# Varying an antibody Fv against YehT

A glutamine on one strand of the target lies within reach of both antibody chains: VH rests against it, and VL forms a hydrogen bond with it. The target is YehT, a probable transcriptional regulatory protein from Bacillota. All complexes here are modelled, so structures and binding outcomes alike are predictions rather than measurements.

Target sequence: MNVEIFIDDQYEETTVKIYAKTYSKEIDWIKDQVLGHPQDKITAFAGDNVEILAYKDILRFYGLDNKVYLDTMKTTYTTRLRLYQLEDRLPKKQFIKISRSEIVNLDYVKSLDLSFSGTIALELKNGQVTYVSRRSLKNFKEALGL

Starting Fv: VH: QVQLQQSGPELVRPGASVKMSCKASGYTDTDYAMHWVKQRPGQALEWIGMIISVNGQSTLNQKFRGKATLNVDKSSNTAYMQLSSLTSEDSAVYYCARLTIKHNYWGQGTTLTVSS VL: DIQMTQSPASLSASVGETVTITCRASENIDNYLTWYQQKQGKSPQLLVYNDAKLAEGVPSRFSGSGSGTQFSLKINSLQPEDFGGYFCQHQENNLLTFGGGTKLEVK

Here is the predicted structure of the unmutated complex.
């Protein structure tokens, strides 16, 4: 790994550029050391393209076919983080795990319906319907003050 | 009252493609998920996939990847499904459905017959 | 992938009888199980949703129950209009899975 440092009055803020053949864990680690783990952002993948997404724009995360996806109102991305890592990283007042395979942003819940047994169905702002597992009910209710 | 009106029956040759439609009426909510379901005569329902009207993103059952393509025209409140490389196994009734928490709306079905 | 095994595939019964249709999941499912009725040549109609709630207009002789891997639809005192097809459905990760169906026929 080579490092070059350029100092000149024309630079208004310190910038770090990373040049690499492929995206890797090493690049992710360097980014995190430089930025100090952005508290409200996540790296997401759309094919070979890499984007930095703000938490406020993410509707949910879910596991499918050994991959972790995330939805925005615009499109779906993948992340290299696992659901258990996301559960630890994400703000718990905003993101709630609703099943073994799904984490929802409460800001994107349009409506909900309580069952007779206390199970909860959710409608998200994009029109999708999903459900809070029995295992997740206590945490979900606590997050909503139910 | 919400109604889902599907396009009429289709008779096509093997190897062709077909595009069928599902138009919603009586409902002003334009942000929805539309599901598509296949049913061969006397057989179980089989989920094909769904599409989100807001951004046109779709999720397909792996069995139908490469077979089915889902699209939506939000301005006309119409969802579309295209089936390609048709074989006799594709002969079925195809339903569109909006599945909400309390209400499930199903189209009347589109009958597809693939015949030589 | 979760598999839904519905049983029986076919059932003959008389008006006034009580019948039970079963769906079994291949693994423990925490999500709701939905029940549909489908008359011959018609689209599915919602019977039971969101745990054991009856859909609007569904008679109280229908009831859903179960948890974990075992779920049942019970029809008390069958009426002539109850004969037809019945399907269970499960949703997880935006994926719908249907049971194989049960054809309820008059004896």
């Amino acid at each position: 790994m080579n490092v070059e440092i350029f100092i000149d009055d024309q630079y208004e803020e310190t910038t770090v550029k990373i040049y690499a053949k492929t995206y890797s864990k090493e690049i992710d680690w360097i980014k995190d050391q430089v930025l100090g783990h952005p508290q409200d952002k996540i790296t997401a993948f759309a094919g070979d393209n890499v984007e930095i997404l703000a938490y406020k724009d993410i509707l949910r995360f879910y596991g499918l076919d050994n991959k972790v996806y995330l939805d925005t109102m615009k499109t779906t991305y993948t992340t290299r983080l696992r659901l258990y890592q996301l559960e630890d990283r994400l703000p718990k007042k905003q993101f709630i795990k609703i099943s073994r395979s799904e984490i929802v942003n409460l800001d994107y819940v349009k409506s909900l319906d309580l069952s007779f047994s206390g199970t909860i169905a959710l409608e998200l702002k994009n029109g999708q319907v999903t459900y809070v597992s029995r295992r997740s009910l206590k945490n979900f209710k606590e997050a909503l003050g139910l | 009252q919400v109604q889902l009106q599907q396009s009429g029956p289709e008779l096509v040759r093997p190897g062709a493609s077909v595009k069928m439609s599902c138009k919603a009426s009586g409902y002003t909510d334009t942000d929805y998920a539309m599901h598509w379901v296949k049913q061969r005569p006397g057989q179980a329902l089989e989920w094909i996939g769904m599409i989100i009207s807001v951004n046109g993103q779709s999720t397909l059952n792996q069995k139908f990847r490469g077979k089915a393509t889902l699209n939506v025209d939000k301005s006309s409140n119409t969802a579309y499904m295209q089936l390609s490389s048709l074989t006799s196994e594709d002969s079925a009734v195809y339903y569109c459905a909006r599945l909400t928490i309390k209400h499930n709306y199903w189209g009347q079905g589109t009958t597809l017959t693939v015949s030589s | 992938d979760i598999q839904m095994t519905q049983s029986p595939a076919s059932l003959s019964a008389s008006v006034g009888e009580t019948v039970t249709i079963t769906c079994r999941a291949s693994e423990n499912i925490d999500n709701y199980l939905t029940w549909y009725q489908q008359k011959q040549g018609k689209s599915p109609q919602l019977l039971v949703y969101n745990d054991a709630k009856l859909a609007e207009g569904v008679p109280s002789r229908f009831s859903g129950s179960g948890s974990g891997t075992q779920f049942s639809l019970k029809i008390n005192s069958l009426q002539p209009e109850d004969f037809g097809g019945y399907f269970c459905q499960h949703q997880e990760n935006n994926l719908l899975t249907f049971g194989g169906g049960t054809k309820l026929e008059v004896k």

Numbering is sequential along each chain, without an antibody numbering scheme. Antibody residues carry VH or VL, and all others belong to the target. Each candidate is built from the current lead, initially the starting Fv, and compared with it.

## VH A33I, I52Y and N55S

Introducing VH A33I, I52Y and N55S is predicted to lower binding sharply. In the current lead, VH A33 in CDR-H1 grazes G127. In CDR-H2, VH I52 rests against N126 and Q128, and VH N55 hydrogen-bonds to the backbone of M73 and K74. The candidate cannot be placed reliably on the target. Crowding by the larger side chains is plausible, but no single change can be blamed.

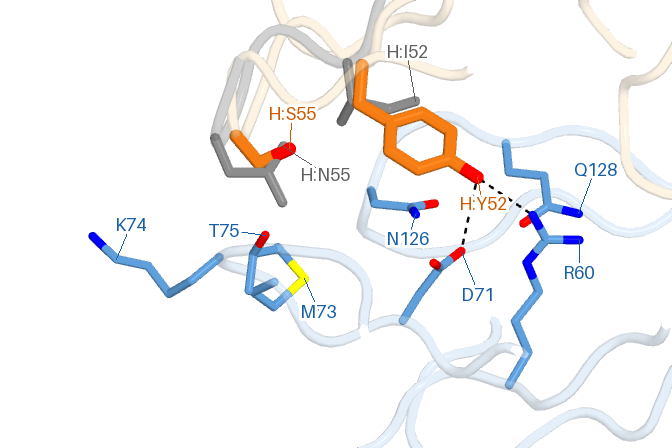
VH N55S and I52Y near target M73, K74, N126 and Q128, with old side chains gray, new ones orange and target residues blue. Only one of the repeated predictions is pictured each time, with dashes for its possible hydrogen bonds; some don't hold up in repeat predictions, and the text doesn't count them.

## VH N55V

For VH N55V, the predicted effect on binding is a decrease. Valine has no polar group to replace the amide that bonds to the M73 and K74 backbone. A wholly nonpolar side chain may suit this loop poorly, although the candidate's pose is too uncertain to show its contacts.

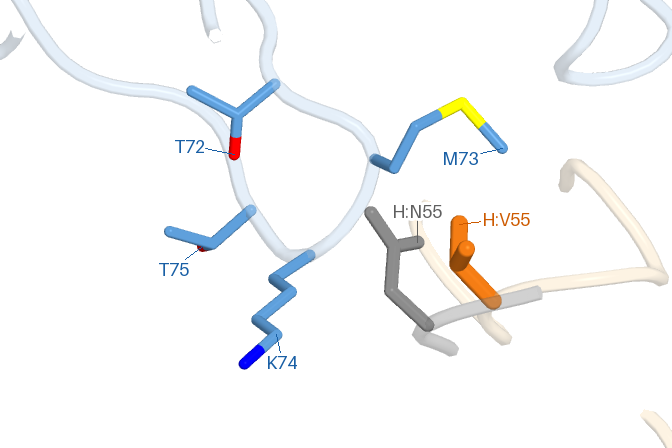
VH N55V beside target T72, M73, K74 and T75.

## VH N55V with VL N50Q and Q91T

The binder with VH N55V, VL N50Q and VL Q91T is predicted to fall far short of the current lead. In the lead, VL N50 in CDR-L2 hydrogen-bonds to D113, and VL Q91 in CDR-L3 to the V129 backbone. Lengthening one and shortening the other could misalign these bonds, but no dependable pose emerges, and VH N55V is already unfavorable alone.

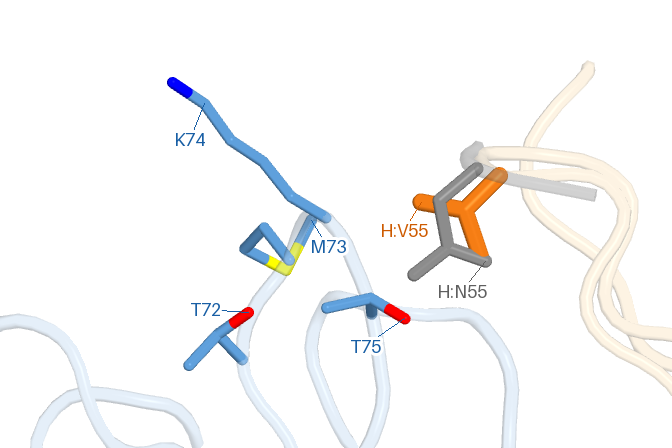
VH N55V with target residues T72 to T75.

## VH I52H

Taken on its own, VH I52H appears to disfavor binding in the model. An aliphatic side chain lying against N126 and Q128 becomes a polar ring, and the pose is again uncertain. Together with the tyrosine candidate, this suggests that a ring fits poorly here.

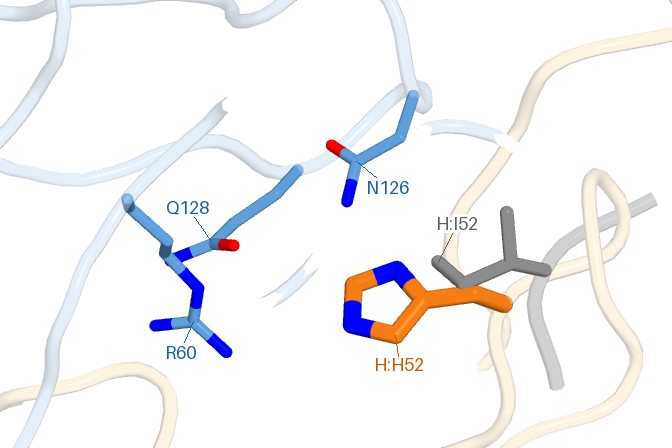
VH I52H near target R60, N126 and Q128.

## VL N94E

The VL N94E variant is predicted to bind the target worse. This CDR-L3 residue trades its hydrogen bond to Q128 for a salt bridge with R60 and contact with Y62. Elsewhere, VH M50 leaves Q128, VH N55 stops resting on M73, and VL K53 loses its salt bridge with D113. The new charge pair apparently does not repay those losses.

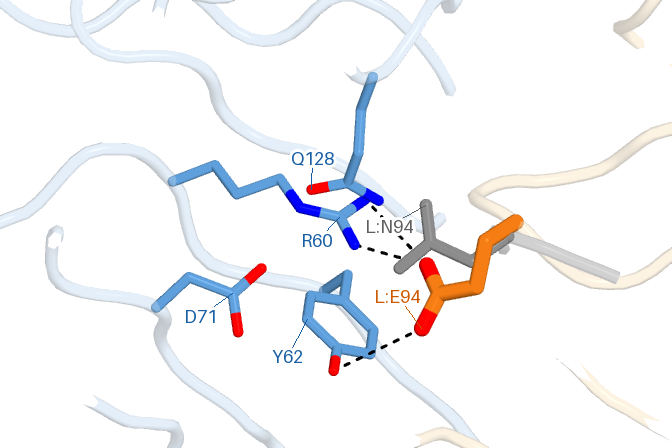
VL N94E among target R60, Y62, D71 and Q128.

## VH D31N

Introducing VH D31N is expected to raise binding substantially. The CDR-H1 aspartate only brushes the K125–G127 turn, whereas asparagine hydrogen-bonds to the K125 backbone and settles against N126. The two side chains are similar in size, but the amide can donate a hydrogen bond and carries no charge to desolvate, which probably explains the gain. This candidate becomes the current lead.

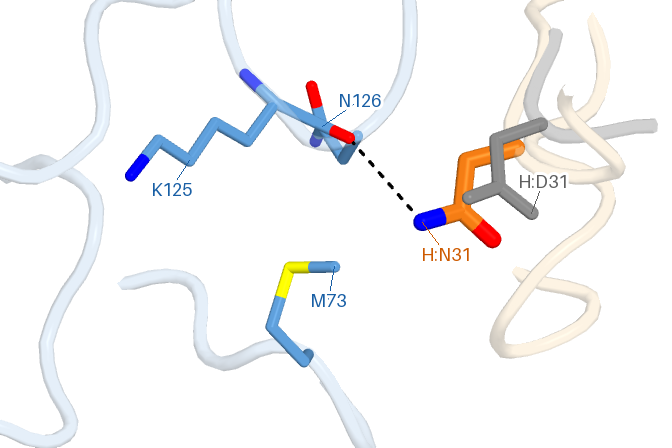
VH D31N near target M73, K125 and N126.

## VH R98K and I101S with VL N50T

For VH R98K, VH I101S and VL N50T together, the computed effect on binding is a large decrease. In CDR-H3, VH I101 covers a strand surface that includes A121, L122 and V129, while serine keeps only a hydrogen bond to D113. VL T50 touches Y131 but lacks the asparagine's bonds to D113 and T119. VH K98 makes no stable contact, where arginine sat near the like-charged K110. Lost nonpolar burial is a likely contributor, though the changes are not separated.

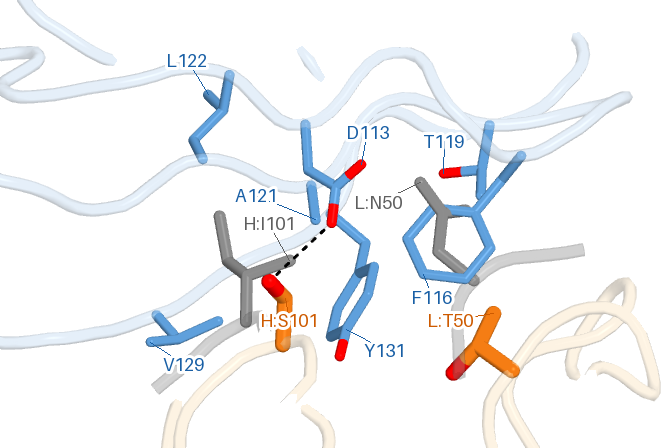
VH I101S and VL N50T with target D113, T119, A121, L122, V129 and Y131.

## VH Q57H

The binder with VH Q57H is predicted to outbind the current lead. Both glutamine and histidine lie against T76 from CDR-H2, and the framework residue VH R65 regains a salt bridge with D65 seen in the starting complex. The stiffer ring may seat this edge better, but the local contacts do not explain the gain. The change joins VH D31N in the lead.

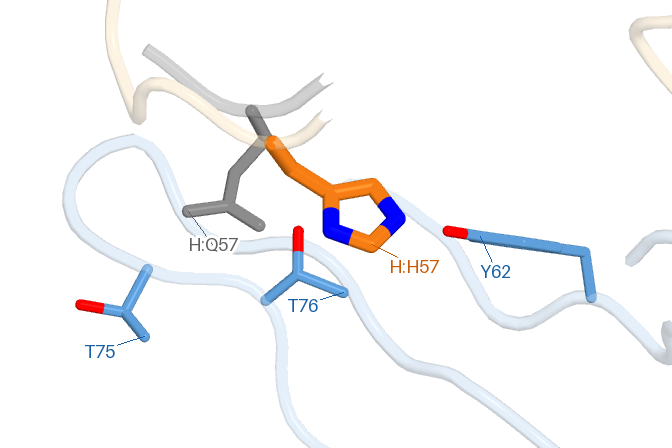
VH Q57H beside target Y62, T75 and T76.

## VL D51G

Taken on its own, VL D51G appears binding-neutral in the model. Glycine gives up the CDR-L2 aspartate's hydrogen bonds to S115 and S117, and VL N50 and VL Q91 also lose bonds. Meanwhile, VL N31 reaches T119 and VL N94 bonds to Y62. The serine contacts seem dispensable, perhaps because others compensate. The lead keeps its aspartate.

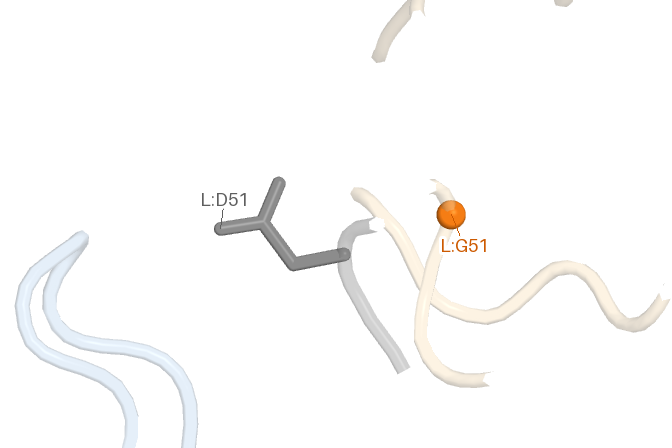
VL D51G, with the old binder laid onto the new pose and no target residue close enough to be drawn.

## VL D51E

The VL D51E variant is expected to bind less well. Glutamate keeps the charge but holds neither serine, while VL N50 loses bonds to T119 and the D113 backbone, and VL N93 loses its bond to S101. Since glycine is tolerated, the trouble is probably a longer charged side chain left without a partner.

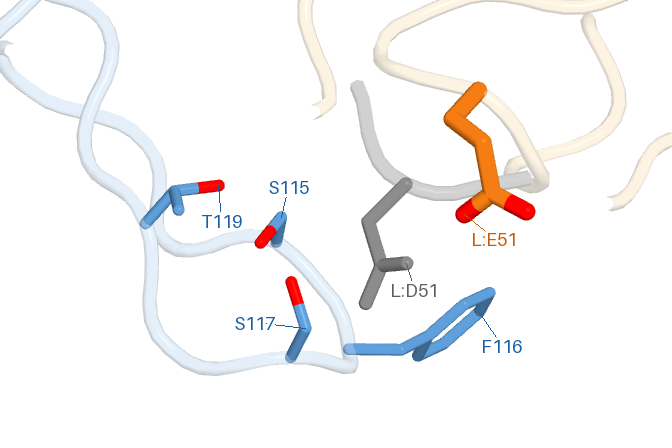
VL D51E near target S115, F116, S117 and T119.

## VH I52V and N104D with VL Y32I

Introducing VH I52V, VH N104D and VL Y32I is predicted to raise binding. The smaller VH V52 still meets N126 and Q128, and VH position 104 in CDR-H3 has no lasting target contact with either residue. In CDR-L1, VL I32 keeps the tyrosine's contact with Y131 but drops those with T119, I120 and V132. Elsewhere, VL E27 pairs with R100, and VL N93 bonds to R60 in place of S101. No single change can be credited, and all three enter the current lead.

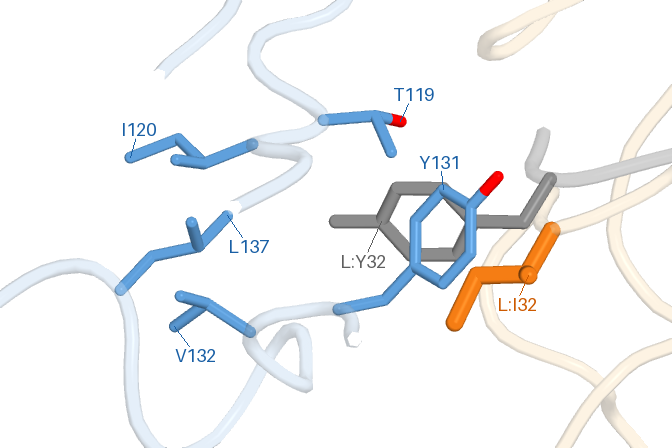
VL Y32I with target T119, I120, Y131, V132 and L137.

## VH A33V

For VH A33V, the predicted effect on binding is essentially none. Alanine now rests against Q128, and valine does the same, while VH H57 loses a hydrogen bond it makes to Y62 in the lead. There seems to be room for the extra methyl groups but no reward. Alanine stays.

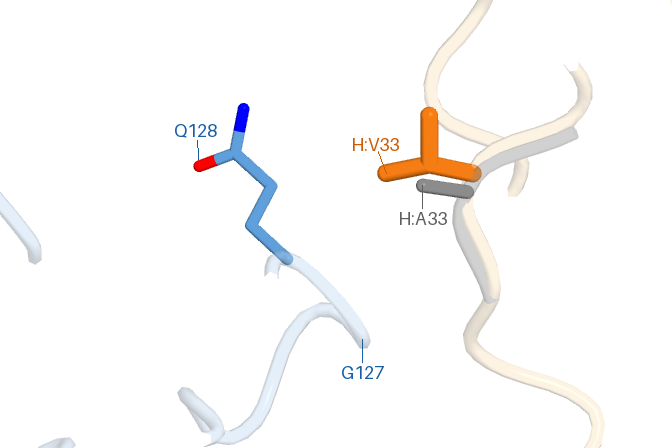
VH A33V beside target G127 and Q128.

## VH N55T

The binder with VH N55T is predicted to match the current lead. Threonine stays against K74 and T75, without the bonds that asparagine now makes to T76 and the T72 backbone. The VH H57 bond to Y62 also goes. Threonine resembles valine in shape, so polarity may matter more here than any particular bond, although valine was tried in an earlier background. Asparagine stays.

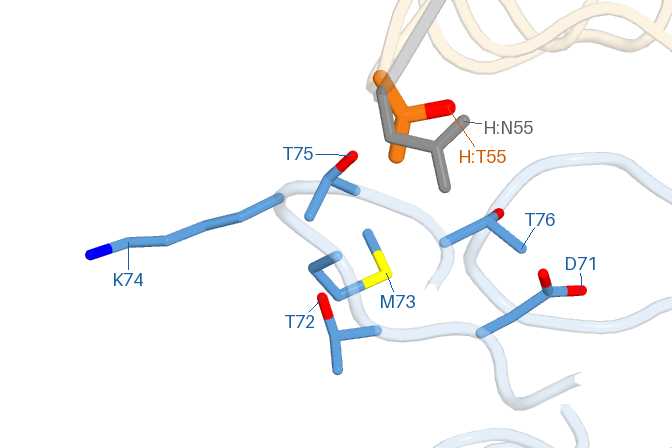
VH N55T along target residues D71 to T76.

## VL N93D

Taken on its own, VL N93D appears to weaken modelled binding. The CDR-L3 asparagine bonds to R60 and the G63 backbone and lies against Y62. Aspartate instead bonds to S101, and VL D30 loses its hold on R134. No salt bridge forms with R60, which VL N94 picks up. The neutral amide, able both to donate and to accept hydrogen bonds, seems the better fit.

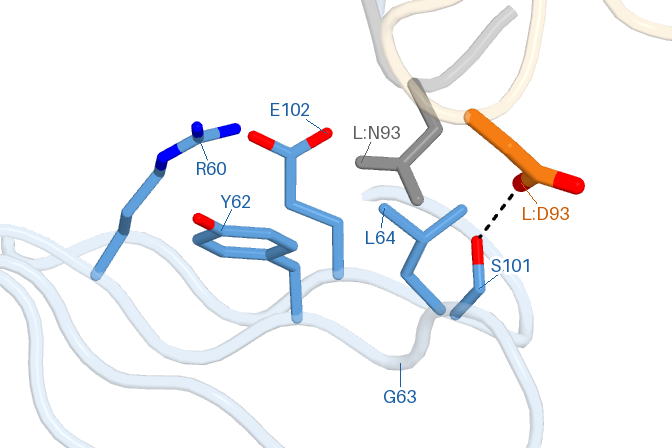
VL N93D among target R60, Y62, G63, S101 and E102.

## VH H57Q

The VH H57Q variant, a return to the starting residue, is predicted to bind worse. Histidine bonds to Y62 and rests on T76, whereas glutamine bonds only to T75. Histidine is thus preferred in both backgrounds. Other candidates lose the Y62 bond at no evident cost, so the ring's fit against T76 may matter more.

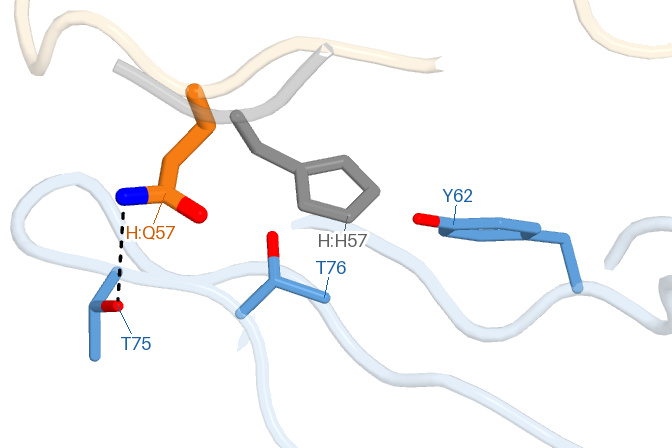
VH H57Q near target Y62, T75 and T76.

## VH N31M and L99V with VL N94Q

Introducing VH N31M, VH L99V and VL N94Q is expected to lower binding. VH M31 only skims the turn, losing the asparagine's bond to the K125 backbone and its close fit with N126. In CDR-H3, VH position 99 hardly reaches V129 with either residue. VL Q94 adds bonds to Q128 and the V129 backbone. Losing the VH N31 amide is a plausible cause, though it is not isolated here.

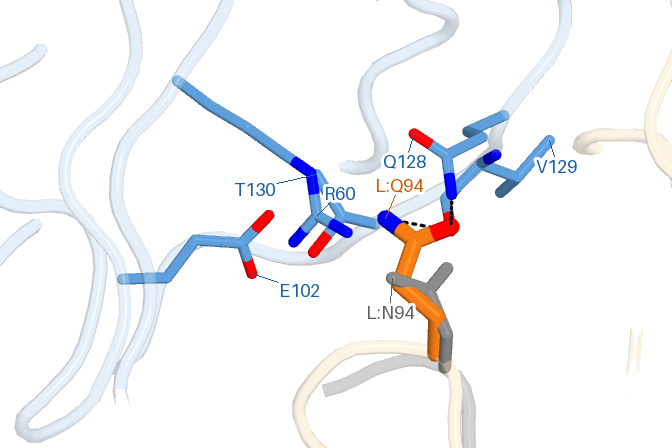
VL N94Q with target R60, E102, Q128, V129 and T130.

## VH Y32R

For VH Y32R, the predicted effect on binding is a steep decrease. The CDR-H1 tyrosine lies lightly against N126 and G127. Arginine forms a salt bridge with E123 but also approaches the positive K110. On either side, VH N31 loses K125 and N126, and VH A33 loses Q128. Repulsion and a displaced loop probably outweigh the new pairing, and the lead is unchanged.

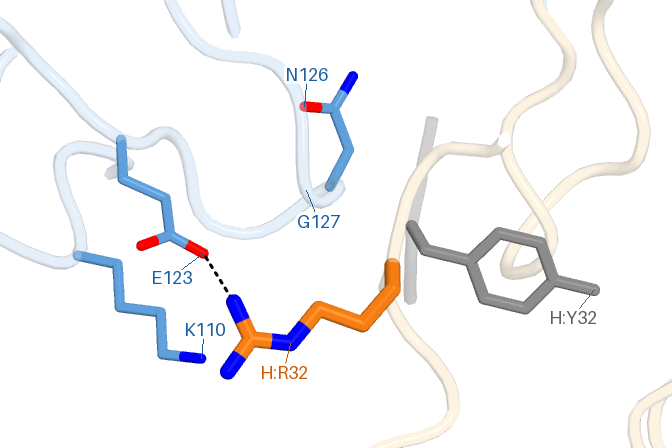
VH Y32R near target K110, E123, N126 and G127.

## The resulting design

The best design carries VH D31N, I52V, Q57H and N104D together with VL Y32I. Its interface is modelled with confidence, and its predicted binding is far better than that of the starting Fv.

Final Fv: VH: QVQLQQSGPELVRPGASVKMSCKASGYTDTNYAMHWVKQRPGQALEWIGMIVSVNGHSTLNQKFRGKATLNVDKSSNTAYMQLSSLTSEDSAVYYCARLTIKHDYWGQGTTLTVSS VL: DIQMTQSPASLSASVGETVTITCRASENIDNILTWYQQKQGKSPQLLVYNDAKLAEGVPSRFSGSGSGTQFSLKINSLQPEDFGGYFCQHQENNLLTFGGGTKLEVK

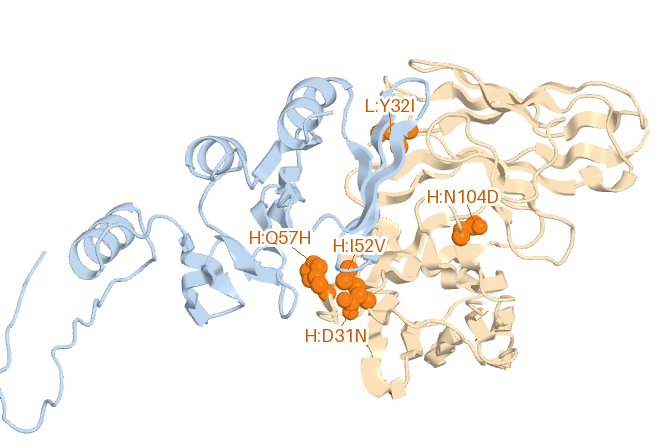
The whole final complex, with the target pale blue, the binder pale orange and side chains that differ from the start as orange spheres.

## What the predictions favor against YehT

Around K125–Q128, the predictions favor a neutral amide at VH 31, the clearest single gain, with small aliphatic residues at VH 33 and VH 52. Along T72–T76, they favor a compact polar residue at VH 55 and histidine at VH 57. In CDR-L3, asparagine is preferred to an acid at both VL 93 and VL 94, even with R60 nearby.

On the strands, the best design keeps the nonpolar VH I101 over A121, L122 and V129, with VL I32 against Y131. VL N50 bonds to D113 and VL Q91 to the V129 backbone. These positions change only in combinations, so their individual needs are less certain. Salt bridges link VH D29 to K110, VH R65 to D65, VH K102 and VL K53 to D113, and VL E27 and VL E92 to R100.

The predictions argue against rings at VH 52, valine at VH 55, glutamate at VL 51 and arginine at VH 32. Overall, they favor compact side chains that suit the target's loops and leave neighboring contacts in place, over new salt bridges made at those contacts' expense.